# A nanobody against a BrnT family toxin

A phenylalanine on a helix of the target, a BrnT family toxin from Gammaproteobacteria, meets three parts of this nanobody at once: the framework and the binding loops CDR1 and CDR3. Every structure and change in binding here comes from computation, not measurement.

Target sequence: MPVLSLFGLIFEWHDDKFELVHKKRGITLDEVASVFFDSNSLEKEDFGAYSEQRTLIIGMSNQARLLVVVWTQRDETYRIITAFFPTKHQEREYAHARH

Starting nanobody: EVQLVESGGGLVQPGGSLRLSCAASGFTFSKNIMSWVRQAPGKGLEWVATIKRDPDDKDYVDSVKGRFTISRDNAKKSLYLQMNSLRAEDTAVYYCAKPPLTVGSGASRGQGTLVTVSS

Modelled complex:
Amino acid sequence: MPVLSLFGLIFEWHDDKFELVHKKRGITLDEVASVFFDSNSLEKEDFGAYSEQRTLIIGMSNQARLLVVVWTQRDETYRIITAFFPTKHQEREYAHARH
Amino acid sequence: EVQLVESGGGLVQPGGSLRLSCAASGFTFSKNIMSWVRQAPGKGLEWVATIKRDPDDKDYVDSVKGRFTISRDNAKKSLYLQMNSLRAEDTAVYYCAKPPLTVGSGASRGQGTLVTVSS
Repeated sequence: MPVLSLFGLIFEWHDDKFELVHKKRGITLDEVASVFFDSNSLEKEDFGAYSEQRTLIIGMSNQARLLVVVWTQRDETYRIITAFFPTKHQEREYAHARH
Repeated sequence: EVQLVESGGGLVQPGGSLRLSCAASGFTFSKNIMSWVRQAPGKGLEWVATIKRDPDDKDYVDSVKGRFTISRDNAKKSLYLQMNSLRAEDTAVYYCAKPPLTVGSGASRGQGTLVTVSS
């Protein structure tokens, strides 16, 4: 699995699917990592039928756009499962969470 | 509840020094990775430095390497940024940040402290 040190944090793709996020959506791991520093971000637990617990974060990136990042934590490593642009509903959730 | 309060900013001439402090409460400070980020006027957030649970495990953005030193005091629940050889481009609001490591309400940062580097 690719491992990347960004912003002094350790990020890795959850599996070998990292090319999909970058190629199809134009989202780099740098931009994903920047979302973790948005103090206005909205986190949700993603309780699905998974072998590990997943977290969904909606936040503003360092390119001034909202992203949805699905990730899980292992020790001090942020394992990124996927990243995509929010739906209109998710954009509203982010805006309202600030109140 | 998580609280982060930055202090130590001010006006300084190029080549000068400042020490920023961040007082933390509402979480187990010693178990958290801590970071400094900054925002220059009209710009987005820029990562500056990170310190891990091991205080010797530090990393910096290239533009501040050799000039800035991040440190922490777990007993005082405090994070520090020693800034030396300051330049005009270091002018920004500086924020102490607690990135998410577990499920929770998300990344936290304080209100910021303004550093102005000007002749």

Residues are numbered sequentially along each chain. Mutations are always in the binder, and each variant is compared with the baseline, the best design so far.

## CDR3 and the target's aromatic residues

In CDR3, Pro100 rests against target Phe36, Glu43 and Trp71, and its backbone hydrogen-bonds to Tyr78. Is predicted binding better after P100A, or not? Better, yes, and this becomes the baseline.

Ala100 keeps the Phe36 and Tyr78 contacts and adds a backbone-to-backbone hydrogen bond with Phe36. Alanine has the amide hydrogen that proline lacks, which may explain the gain. Elsewhere, binder Asp59 gains a bond to target Ser5, while binder Arg109 leaves target Ser39.

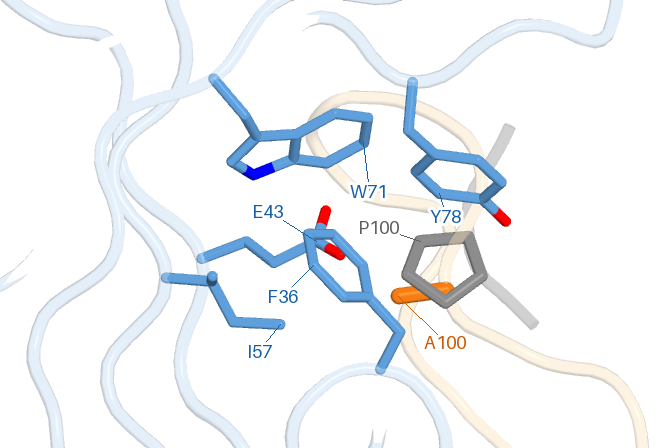
P100A, with the old side chain gray, the new one orange, and target Phe36, Glu43, Ile57, Trp71 and Tyr78 blue. These views use one predicted model apiece and draw its polar contacts as dashes; the discussion ignores those that don't recur across predictions.

Ala100 now lies against target Phe36, Lys52 in CDR2 against Glu76, and Ser105 in CDR3 grazes Glu43. Should K52N/A100V/S105Y keep, gain or lose binding? It is likely to lose binding, and is dropped. No reliable bound arrangement emerges. Branched valine might crowd Phe36, but the three effects cannot be separated.

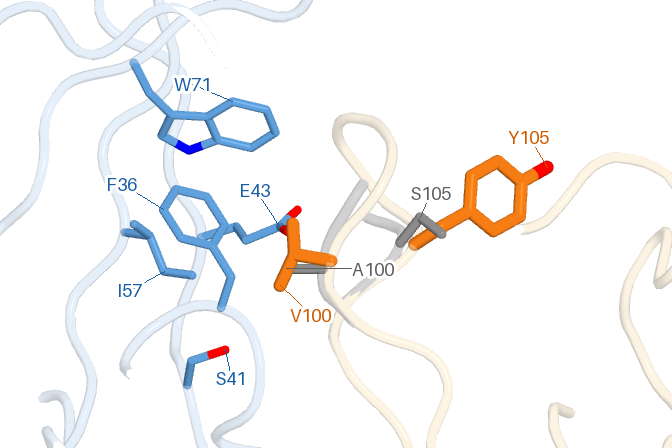
A100V/S105Y beside target Phe36, Ser41, Glu43, Ile57 and Trp71.

Val103 in CDR3 leans on target Thr55. Does V103Y make a weaker binder? No, predicted binding is about the same, and valine stays. Tyrosine finds no lasting contact, suggesting that touching Thr55 matters little.

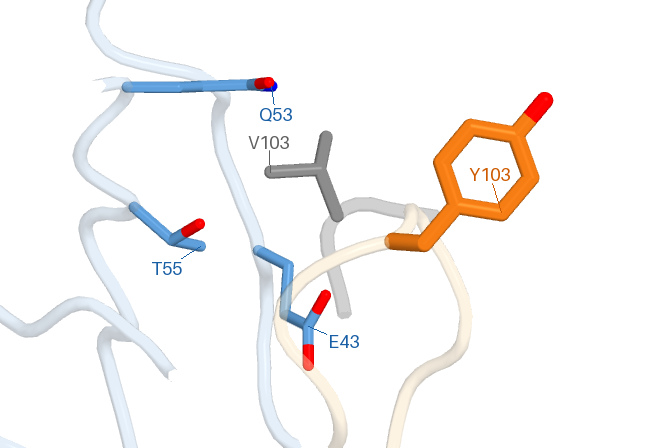
V103Y near target Glu43, Gln53 and Thr55.

## CDR2 and the acidic patch

Arg53 in CDR2 forms salt bridges with target Asp75 and Glu76. How does R53T alter the interaction? It leaves the modelled interaction essentially unaltered, so arginine remains. Threonine keeps the packing and backbone bond to Glu76 and adds another hydrogen bond there, perhaps offsetting the lost charge pairing.

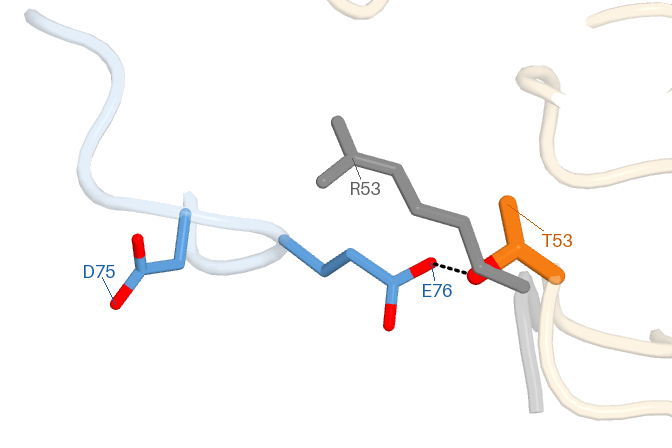
R53T beside target Asp75 and Glu76.

## CDR3 around target Phe37

Pro99 sits against target Leu9 and Phe37. Is P99G likely to be harmful to binding? Yes, likely very harmful, and proline stays. The variant cannot be placed confidently on the target. Glycine probably both removes nonpolar contact and loosens the loop.

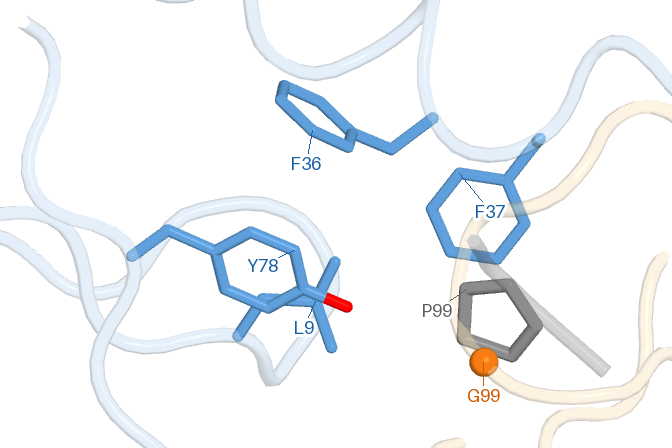
P99G laid onto the earlier design's pose, with target Leu9, Phe36, Phe37 and Tyr78.

Ala107 also touches target Phe37. Would you expect A107T to help the binder engage? No, it should hinder engagement, and is set aside.

Threonine contacts the target from Phe36 through Ser39 and hydrogen-bonds to the Phe36 backbone. However, binder Ala100 loses its own bond and packing there, so the larger side chain seems to displace a more valuable interaction.

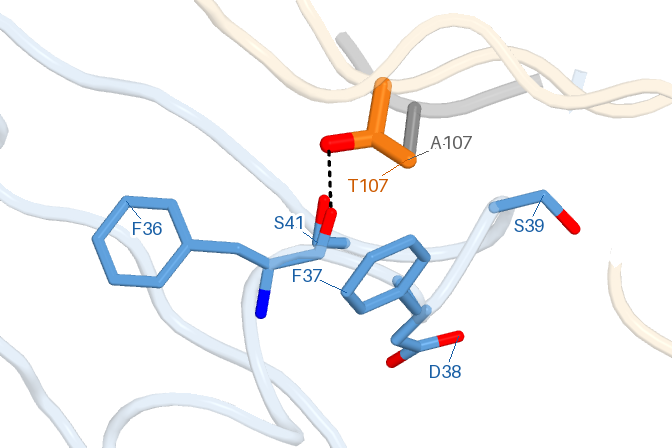
A107T with target Phe36, Phe37, Asp38, Ser39 and Ser41.

While Pro99 meets target Leu9 and Phe37, binder Ser105 and Ser108 only brush target Glu43 and Ser39, respectively. Is binding better after P99L/S105G/S108T, or not? It is predicted to be far worse, so the baseline holds. No convincing complex forms. Losing proline is a plausible cause, given P99G, though leucine is not tested alone.

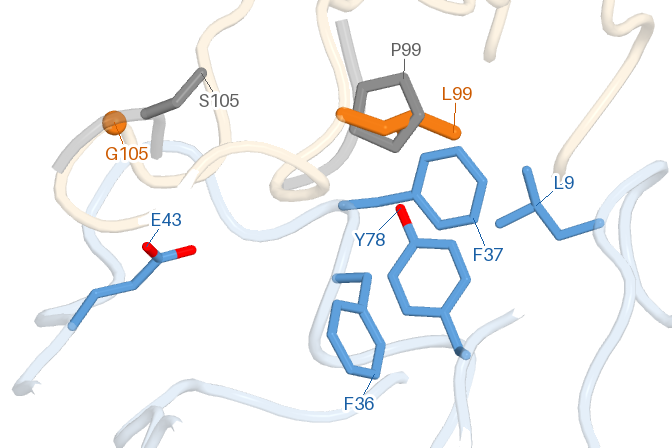
P99L/S105G with target Leu9, Phe36, Phe37, Glu43 and Tyr78.

## The middle of CDR3

Val103 still rests on target Thr55. Is V103H expected to keep, gain or lose binding? It is likely to gain binding, and becomes the baseline.

Histidine has no stable partner, but binder Thr102 gains packing against target Trp71 and a backbone hydrogen bond to Gln73, while binder Leu101 eases off Gln73. The benefit may be indirect, through a shift in the loop.

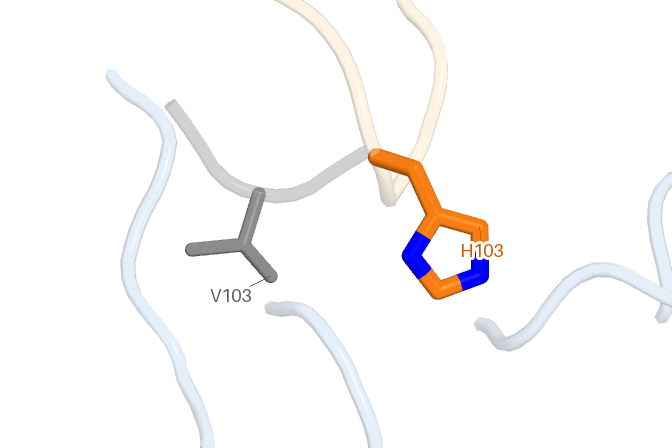
V103H, with the old binder laid onto the new pose and no target residue close enough to draw.

Ser105 only skims target Glu43. Does S105G weaken the binder? No, computed binding is about unchanged, and serine is kept. Glycine skims the same residue, so the hydroxyl appears dispensable.

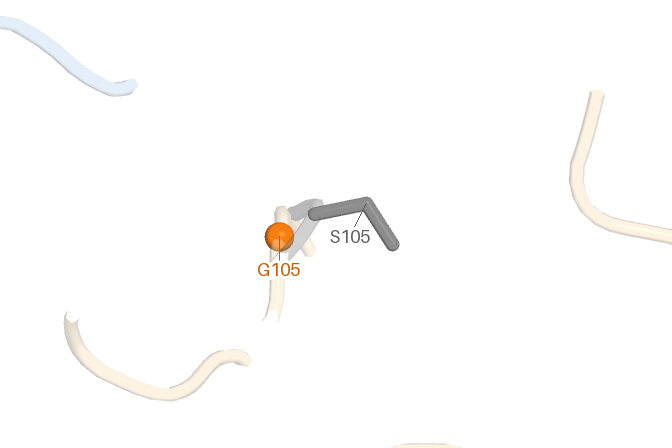
S105G, with no target residue near enough to show.

Gly106 also makes only glancing contact with target Glu43. What does G106K do to the interaction? The predicted interaction is diminished, and glycine stays. Lysine hydrogen-bonds to the backbone of target Ser39, but that may not repay the loss of glycine's backbone freedom.

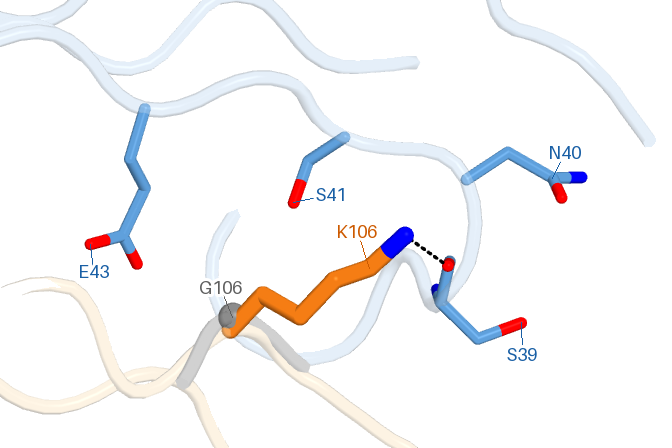
G106K near target Ser39, Asn40, Ser41 and Glu43.

## CDR2 against the target's Phe7 loop

Thr50 hydrogen-bonds to the backbone of target Phe7 and lies against Gly8. Is T50R likely to harm binding? Yes, likely severely, and it is rejected. The modelling finds no dependable placement. A short hydroxyl-bearing side chain suits this close approach to the backbone, where arginine probably has no room.

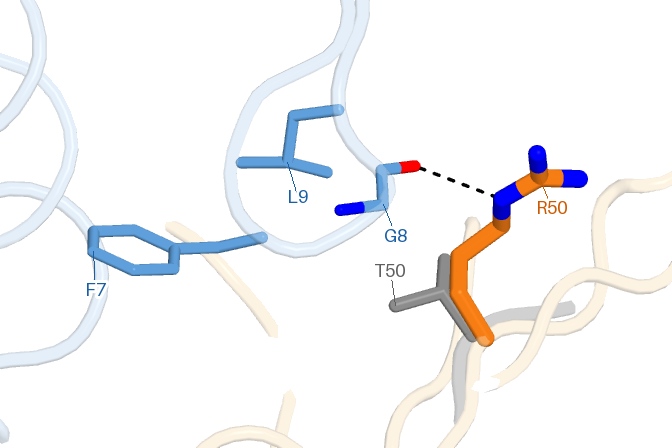
T50R beside target Phe7, Gly8 and Leu9.

## CDR3 along the target's strands

Gly104 lies just within reach of target Glu43. Would you expect G104Y to help engagement? No, predicted engagement seems unaffected, and the baseline stands. Tyrosine makes no consistent contact and may simply face solvent.

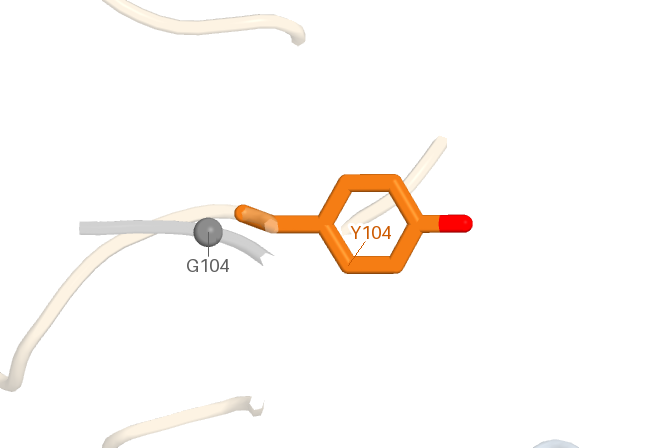
G104Y, with no target residue within drawing distance.

Leu101 now only grazes target Glu43, Trp71, Gln73 and Tyr78. Is predicted binding better after L101S, or not? Better, yes, and serine joins the baseline. It grazes the same residues, so contacts do not explain the gain. A small polar group may be easier to accommodate than a poorly buried leucine.

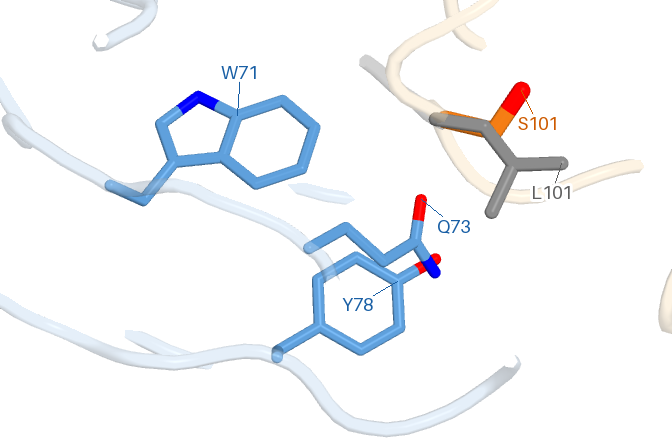
L101S with target Trp71, Gln73 and Tyr78.

## The edges near target Glu76 and Glu43

Asp57 in CDR2 sits near the like charge of target Glu76, while binder His103 and Ser105 have no settled contacts. Should D57N/H103V/S105G keep, gain or lose binding? It is likely to gain binding, and all three mutations carry forward.

Asn57 and Val103 have no regular partners, and Gly105 brushes target Glu43. Relief of charge repulsion is plausible, especially as the earlier variants favored histidine at 103 and were indifferent to S105G. Still, no variant isolates D57N.

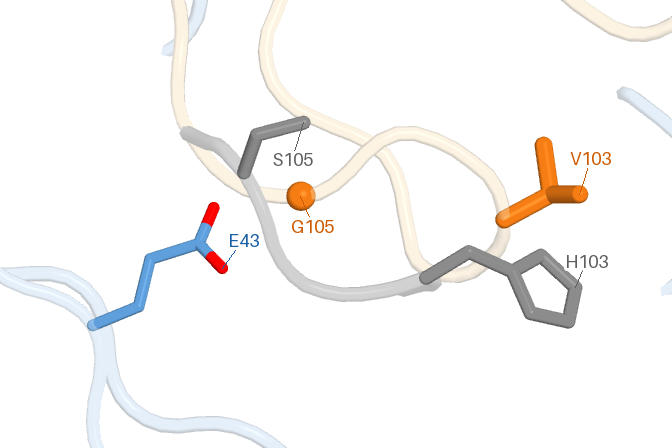
H103V/S105G near target Glu43.

Lys52 in CDR2 lies against target Glu76. Does K52L make a weaker binder? No, expected binding is much the same, so lysine stays. Leucine lightly touches target Gly8, Ile10 and Glu76, and framework Trp47 regains contact with target Phe37, possibly an even trade.

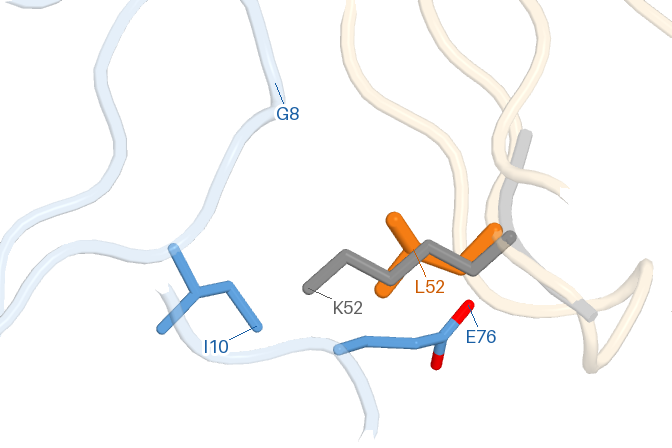
K52L with target Gly8, Ile10 and Glu76.

## CDR1 and CDR3 across the aromatic surface

Ser35 in CDR1 meets target Phe37. In CDR3, Thr102 contacts target Trp71 and hydrogen-bonds to Gln73, while Ser108 skims target Ser39. How does S35I/T102L/S108L alter the interaction? The modelled interaction is diminished, and none is kept.

Ile35 and Leu108 keep the same neighbors, but Leu102 loses the side-chain bond to Gln73. Binder Val37 and Thr50 also lose their packing against target Phe37 and Gly8, respectively. Either crowding at 35 or the missing hydroxyl at 102 could contribute.

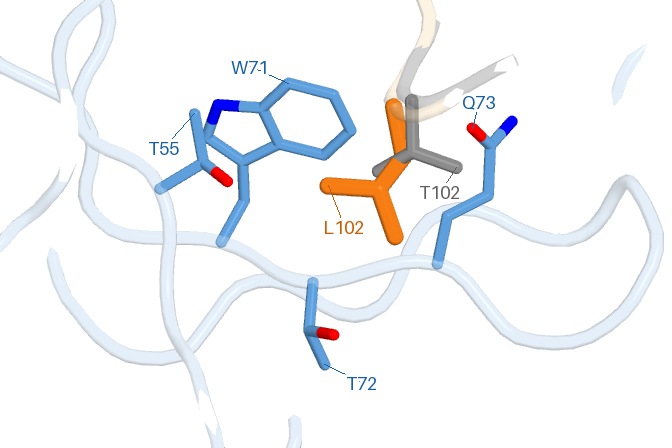
T102L with target Thr55, Trp71, Thr72 and Gln73.

Ser35 shares target Phe37 with framework Val37. Is S35K likely to be harmful to binding? Yes, likely very harmful, so serine stays. No trustworthy complex is obtained, probably because a long, charged side chain fits poorly in this nonpolar space.

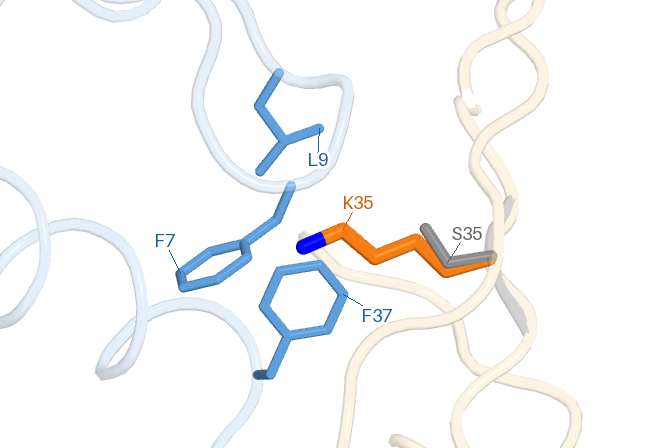
S35K laid onto the earlier design's pose, with target Phe7, Leu9 and Phe37.

Ser101 in CDR3 lightly touches target Glu43, Trp71, Gln73 and Tyr78. Would you expect S101L to help engagement? No, it should greatly hinder it, and serine remains. Leucine settles against Gln73, which does not explain so large a loss, but the direction agrees with L101S.

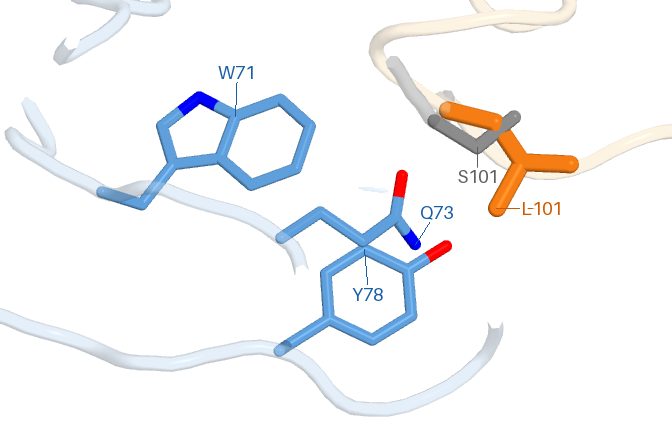
S101L with target Trp71, Gln73 and Tyr78.

## The whole interface

The best design carries D57N/P100A/L101S/S105G and is predicted to bind far better than the start, with a confidently modelled interface.

Final nanobody: EVQLVESGGGLVQPGGSLRLSCAASGFTFSKNIMSWVRQAPGKGLEWVATIKRDPDNKDYVDSVKGRFTISRDNAKKSLYLQMNSLRAEDTAVYYCAKPASTVGGGASRGQGTLVTVSS

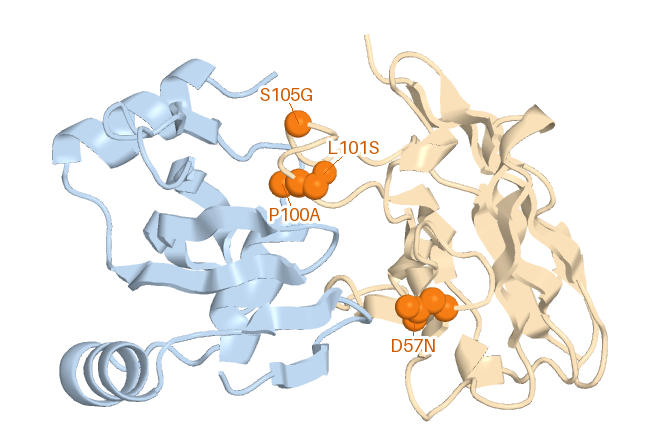
The final complex, with the target pale blue, the binder pale orange and side chains that differ from the start as orange spheres.

The predictions favor compact, uncharged side chains around target Phe37: binder Ser35, Val37, Pro99 and Ala107. They favor alanine at 100, whose backbone can bond to target Phe36, and serine over leucine at 101. Binder Trp47 and Thr50 hold the backbone of target Phe7, binder Ile33 covers target Leu9, and binder Thr102 bonds to target Gln73.

Near target Glu76, a positive charge at either 52 or 53 seems optional, and a neutral residue at 57 may be preferable to an acidic one. Positions 103 to 105 tolerate some variety. The changes to avoid are long, charged side chains at 35, 50 or 106, extra bulk at 107, and the loss of Pro99.